The target is a tRNA-binding domain-containing protein from Umezawaea, possibly a single domain of it: MSTDVVVGLVVEVHIHPGGDFIRLAMVDIGSSMVQIVFGGPDLVCAGDFVPVAPPGTRLPGRKKMRRAKFRGQISHGMLGSAAEFGWQPDGPDEVALLNPSGLHPGSRLDGARWPDLQAEMRPGHLELRERWAARLRTPNKVRG

The starting binder is a nanobody of 112 residues: EVQLVESGGGLVQAGGSLRLSCVASGITISDKLLAWYRQPPGNERDWVATIFKDKTVYADSVKGRFTVSRDNAKNTLYLQMNSLEPEDTATYYCWDRGSNIWGQGTLVTVSS

A model of the two together, with the target as the first chain:
Amino acid sequence: MSTDVVVGLVVEVHIHPGGDFIRLAMVDIGSSMVQIVFGGPDLVCAGDFVPVAPPGTRLPGRKKMRRAKFRGQISHGMLGSAAEFGWQPDGPDEVALLNPSGLHPGSRLDGARWPDLQAEMRPGHLELRERWAARLRTPNKVRG
Amino acid sequence: EVQLVESGGGLVQAGGSLRLSCVASGITISDKLLAWYRQPPGNERDWVATIFKDKTVYADSVKGRFTVSRDNAKNTLYLQMNSLEPEDTATYYCWDRGSNIWGQGTLVTVSS
Repeated sequence: MSTDVVVGLVVEVHIHPGGDFIRLAMVDIGSSMVQIVFGGPDLVCAGDFVPVAPPGTRLPGRKKMRRAKFRGQISHGMLGSAAEFGWQPDGPDEVALLNPSGLHPGSRLDGARWPDLQAEMRPGHLELRERWAARLRTPNKVRG
Repeated sequence: EVQLVESGGGLVQAGGSLRLSCVASGITISDKLLAWYRQPPGNERDWVATIFKDKTVYADSVKGRFTVSRDNAKNTLYLQMNSLEPEDTATYYCWDRGSNIWGQGTLVTVSS
């Protein structure tokens, strides 16, 4: 039985102990609370609704999703872009954000309504984007 | 059996305040994930706020005006609603993730 992409609510975001560009999200997917590791510049904040591919989900061009380990932290699935989920193949490579209206954690998602489900950036995302932009303007280039 | 009972709804003028309660039985609410949702008349049920352990998150439309909290001794979840607007008119529900049980709802009407 394949597992579908589901709605998740991001409850908290932490910096991954093993790196500057790696973050941990605690995500409510209805049936459980899961930890997901994701990339540094992605604009994901607490309070976001996001599509989650839990372990067992098959994505376009990929084998079945499995839990994975990143620098000692286990990721129970993936946050991904609309392109990665096959909803918008030529879309941006950033984690998809969902308009929360009518959504509930654990609800199945399909791409039929994308991009109608796409959220606008919130003030927290704009602040995060400015922090990343400021970091890139700093003369000291820090990897990771 | 798990039950959630909301109360505290009513009619209030814009700019006013209300405090909603959700009394739980059949579970202990400490450290659990609980949430408030609301359903405006003729619309879908929308997320309002979630509490999990010591963390709270809010929908943008209510951030800064609403505060979720819990009293473990009374096994009760609260939603303090300040600076109410007509757009806040809805039936408010509490939800427990662990049991997937909803309350029956309490109606809040905000008049202009």

The site spans target strand residues, including L9, V11, E12, D28 and M33, and loop residues such as G30 to S32, S101 to P105, and R122. Numbering is sequential along each chain and follows no antibody scheme.

All structures and outcomes here come from comparing computed predictions, and none is measured. Each step makes one mutation in the incumbent, the best design so far.

## Step 1: L33F

Carrying L33F, the binder is predicted to bind far more poorly than the incumbent, which is the starting design. Binder L33, in CDR1, rests against target D28. With phenylalanine there, no reliable bound arrangement emerges, perhaps because the rigid ring suits this spot less well than leucine does.

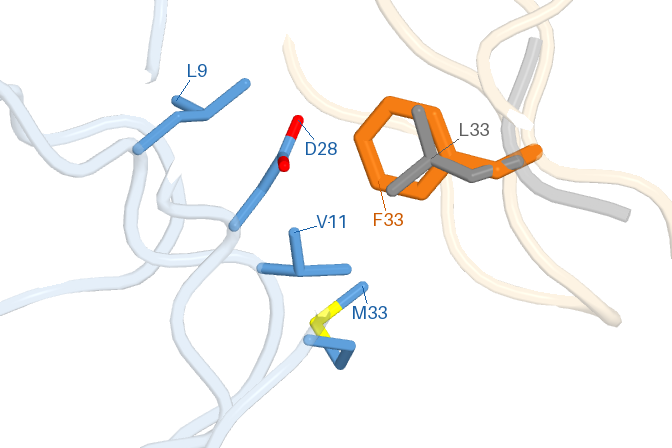
L33F, with the old side chain in gray, the new one in orange, and target L9, V11, D28 and M33 in blue. Only one of the repeated predictions is pictured each time, with dashes for its possible hydrogen bonds; only those that persist from model to model count as bonds in the text.

## Step 2: R97D

Under R97D, the modelled interface becomes much weaker. Binder R97, in CDR3, lies against target D28, G30 and S32, whereas the aspartate variant cannot be placed with confidence. Replacing a long positive side chain with a short negative one near D28 may both remove packing and add repulsion.

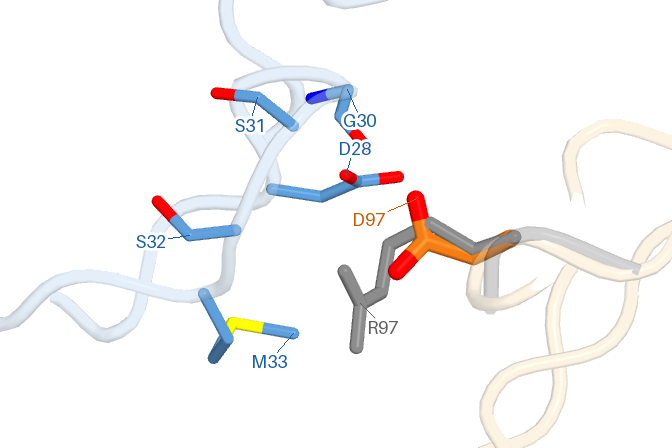
R97D laid onto the incumbent's pose, beside target D28 and G30 to M33.

## Step 3: L33P

Relative to the incumbent, L33P is predicted to strongly disfavor complex formation. Proline gives up leucine's contact with target D28 and only grazes target M33. A new contact between binder W95 and target P105 does not compensate. Proline has little reach and restricts the backbone, and either property could be responsible.

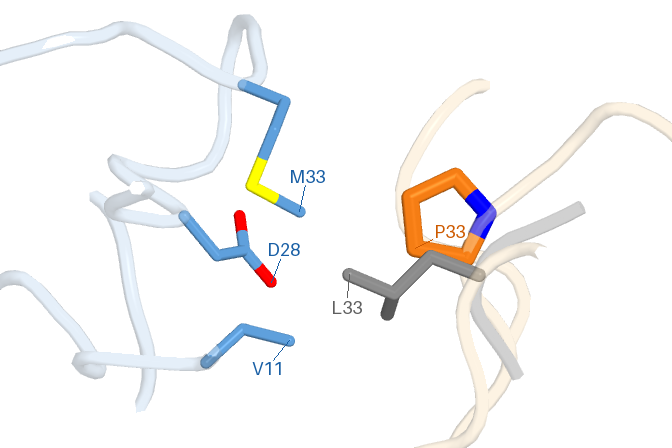
L33P near target V11, D28 and M33.

## Step 4: R97Y

Computed against the incumbent, R97Y is strongly negative for binding. Arginine's contacts with target D28, G30 and S32 give way to an uncertain placement of the binder. A neutral, stiff ring probably cannot follow this loop as the flexible arginine does.

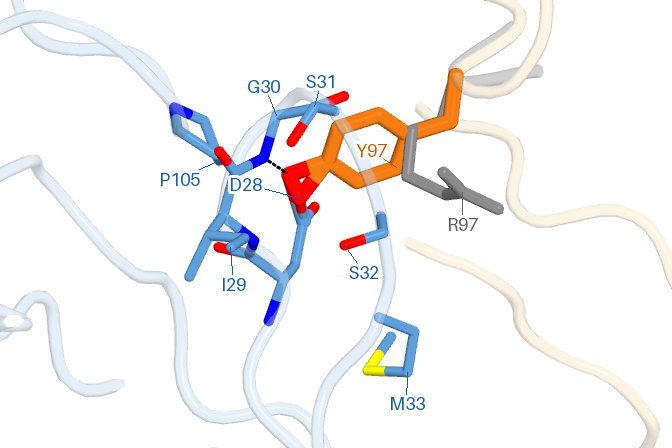
R97Y near target D28 to M33 and P105.

## Step 5: F52Y

The F52Y variant's predicted affinity rises above the incumbent's. At this CDR2 position, both rings sit against target V11 and M33, a natural pairing of nonpolar surfaces. The added hydroxyl has no evident partner, so the contacts do not explain the gain. F52Y is carried forward in the new incumbent.

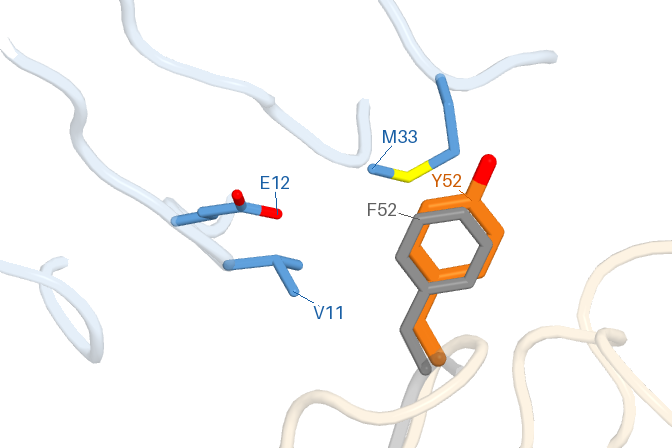
F52Y beside target V11, E12 and M33.

## Step 6: R97Y alongside Y52

When it comes to R97Y in this new background, predicted binding again gets much worse. In the incumbent, R97 touches target D28, G30 and S32 and also hydrogen-bonds to the backbone of G30 and S31. Tyrosine once more yields no trustworthy complex, so the gain in CDR2 does not rescue it.

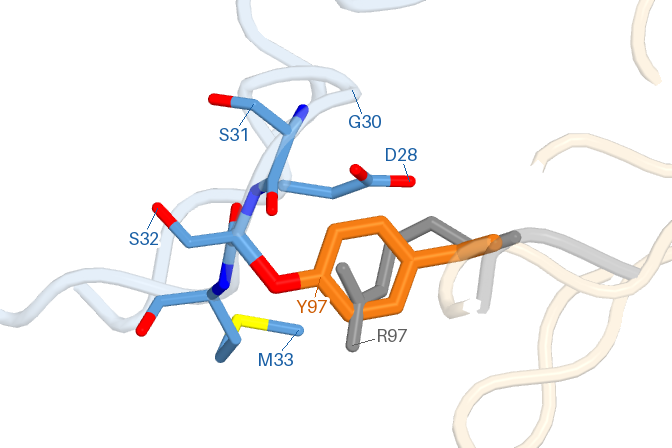
R97Y beside target D28 and G30 to M33.

## Step 7: R97K

With R97K, the binder is expected to be severely impaired relative to the incumbent. Lysine keeps only the contact with target G30, losing D28, S32 and the backbone hydrogen bonds, although binder T50 picks up target L9. Positive charge alone therefore seems insufficient. Arginine's flat guanidinium group can donate hydrogen bonds in a geometry that lysine's amine cannot copy.

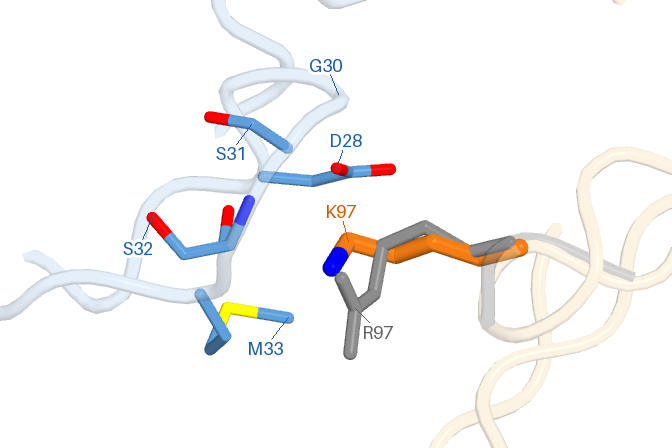
R97K near target D28 and G30 to M33.

## Step 8: R97G

Under R97G, the computed interface becomes stronger. Glycine only brushes target G30 and S31, giving up arginine's packing and hydrogen bonds, and binder Y52 loses target V11. Elsewhere, binder R45 gains a backbone-to-backbone hydrogen bond with target G102, binder D46 settles against target S101, and binder T50 meets target L9.

One reading is that a side chain at position 97 carries a cost in fit, which arginine partly repays through its contacts. Glycine may avoid that cost and let the framework sit closer. The incumbent now carries F52Y and R97G.

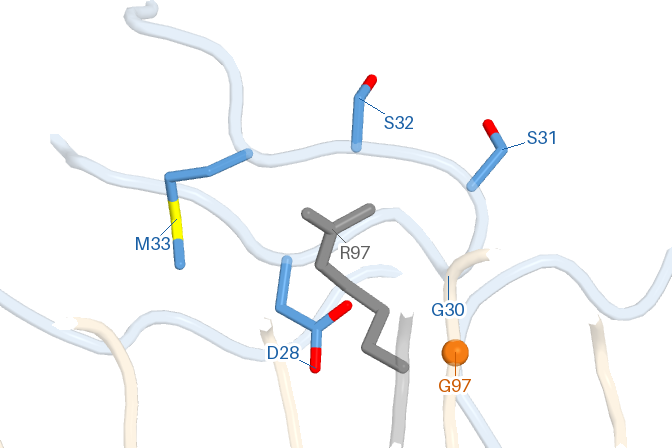
R97G beside target D28 and G30 to M33.

## Step 9: T50V

In the prediction, T50V heavily disfavors complex formation compared with the incumbent. Binder T50, in CDR2, leans on target L9, and the valine variant finds no dependable pose. Valine is nearly the same shape, with a methyl in place of the hydroxyl. This suggests that the hydroxyl matters, though the contacts do not show why.

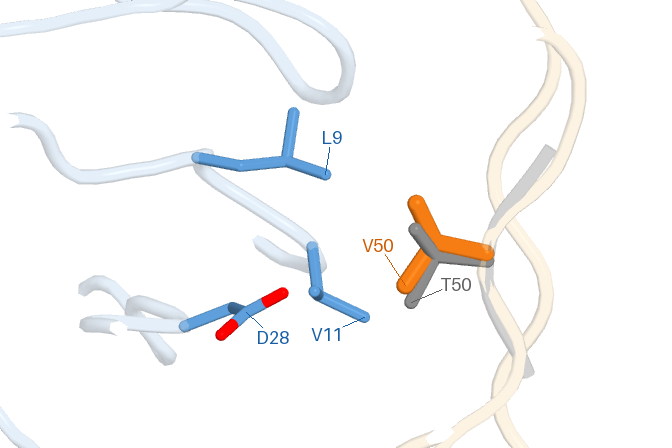
T50V laid onto the incumbent's pose, near target L9, V11 and D28.

## Step 10: G97L

For G97L, the computed outcome is sharply negative for binding. Where glycine just skims target G30 and S31, leucine leaves the binder without a convincing placement. It plausibly restores bulk beside the loop with none of arginine's compensating hydrogen bonds.

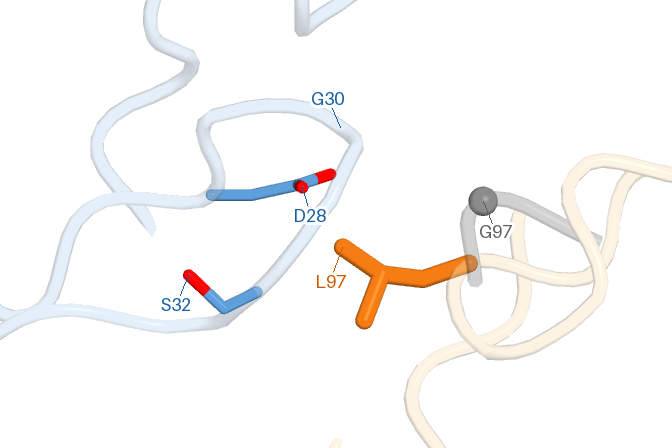
G97L near target D28, G30 and S32.

## Step 11: S99H

The S99H variant's expected affinity stays about level with the incumbent's. Neither serine nor histidine at this CDR3 position makes a lasting contact with the target, which probably explains the tolerance. The mutation is not kept.

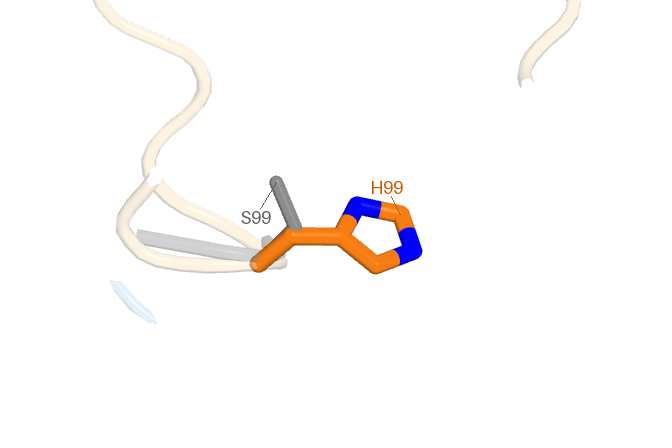
S99H, with no target residue near enough to draw.

## Step 12: Y52D

As for Y52D, modelled binding gets far worse. Binder Y52 lies against target M33, and with aspartate the bound arrangement becomes uncertain. Methionine's nonpolar side chain pairs well with aromatic rings, so a short, charged carboxylate is likely a poor substitute for either tyrosine or phenylalanine.

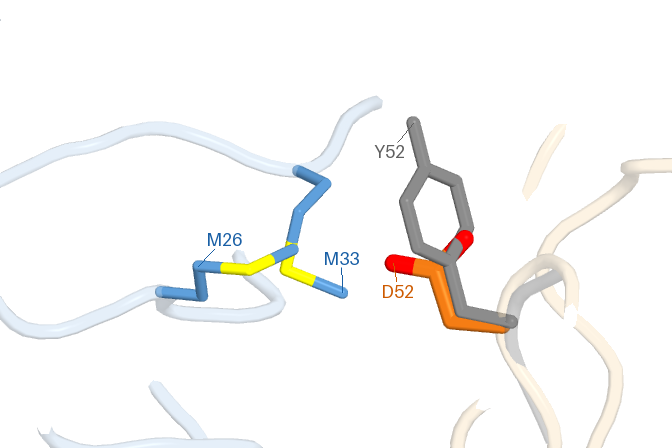
Y52D laid onto the incumbent's pose, beside target M26 and M33.

## Step 13: T56N

Carrying T56N, the binder is essentially unchanged in predicted binding. This CDR2 position has no persistent target contact before or after the mutation, although its neighbors K55 and V57 belong to the interface. The incumbent keeps T56.

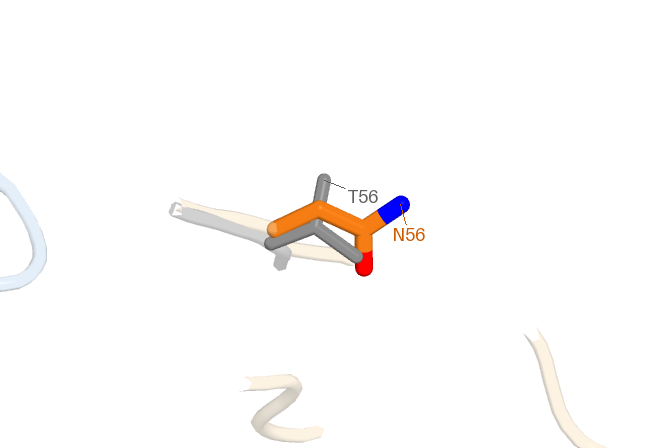
T56N, with no target residue within drawing distance.

## Step 14: T50G

Under T50G, the interface is predicted to become much weaker. Glycine removes the side chain that meets target L9, and no well-defined complex results. Taken with T50V, this suggests that the position needs both threonine's modest bulk and its polarity.

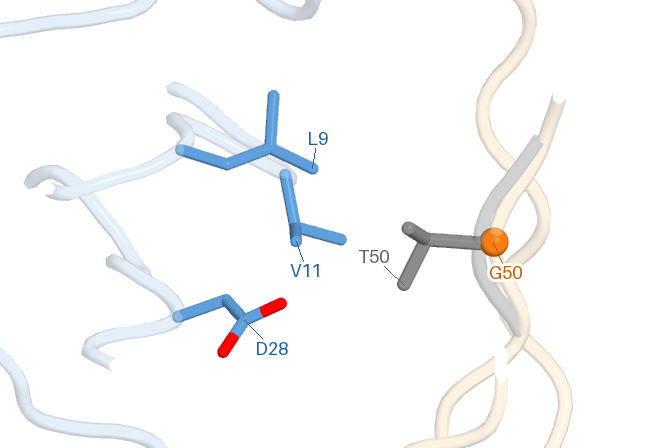
T50G laid onto the incumbent's pose, near target L9, V11 and D28.

## Step 15: L33F alongside Y52 and G97

Relative to the incumbent, L33F again strongly disfavors the modelled complex. This time phenylalanine touches the same target residues as leucine, now D28, S32 and M33, but binder V57 loses target V11. The larger ring may keep its local contacts at the price of nudging CDR2 away from the target.

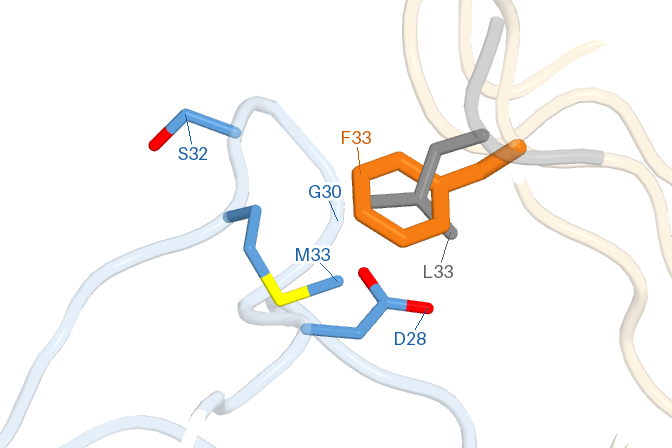
L33F beside target D28, G30, S32 and M33.

## Step 16: L33Q

Computed against the incumbent, L33Q is roughly flat for binding. Glutamine keeps leucine's packing against target D28 and M33 but not S32, and adds hydrogen bonds to D28 and the backbone of G30 and S32. Those bonds may only repay the cost of stripping water from the amide. The incumbent keeps L33.

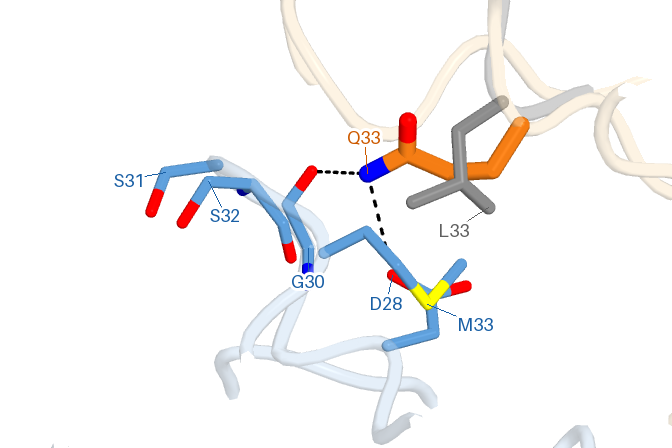
L33Q near target D28 and G30 to M33.

## What this target wants

The best design carries F52Y and R97G and is predicted to bind far better than the start: EVQLVESGGGLVQAGGSLRLSCVASGITISDKLLAWYRQPPGNERDWVATIYKDKTVYADSVKGRFTVSRDNAKNTLYLQMNSLEPEDTATYYCWDGGSNIWGQGTLVTVSS

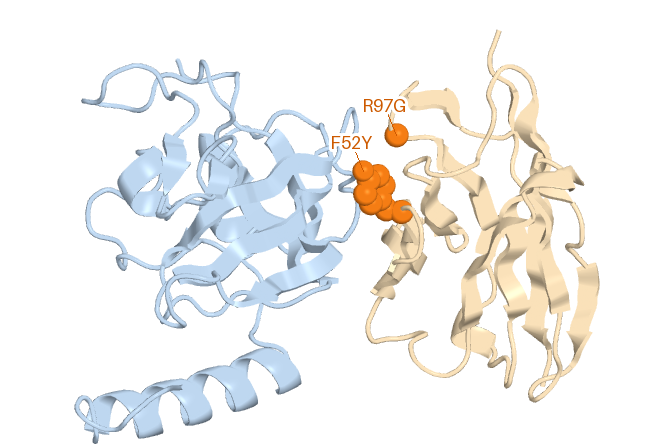
The final complex, with the target in pale blue, the binder in pale orange, and the mutations F52Y and R97G as orange spheres.

The predictions favor a broad interface that uses the framework as well as the CDRs. Binder W47 covers target L9, G47 and F49, while binder Y37, W95 and W102 gather around target H104. Binder R45 and D46 hydrogen-bond to the target loop at S101 and G102, and binder K55 and D60 form salt bridges with target E12 and R122, respectively. None of these binder positions is varied, so their importance is inferred from contacts alone.

Among the residues tried, the predictions favor an aromatic ring at binder position 52, preferably tyrosine, against target M33, and threonine at 50 against target L9. Position 33 suits a medium-sized, flexible side chain, either leucine or glutamine. Position 97 does best with glycine, in a design where the neighboring G98 makes a backbone hydrogen bond with target G30, and arginine comes second. Positions 56 and 99 tolerate their mutations without benefit.

The choices to avoid, by the same predictions, are phenylalanine or proline at 33, valine or glycine at 50, aspartate at 52, and aspartate, tyrosine, lysine or leucine at 97.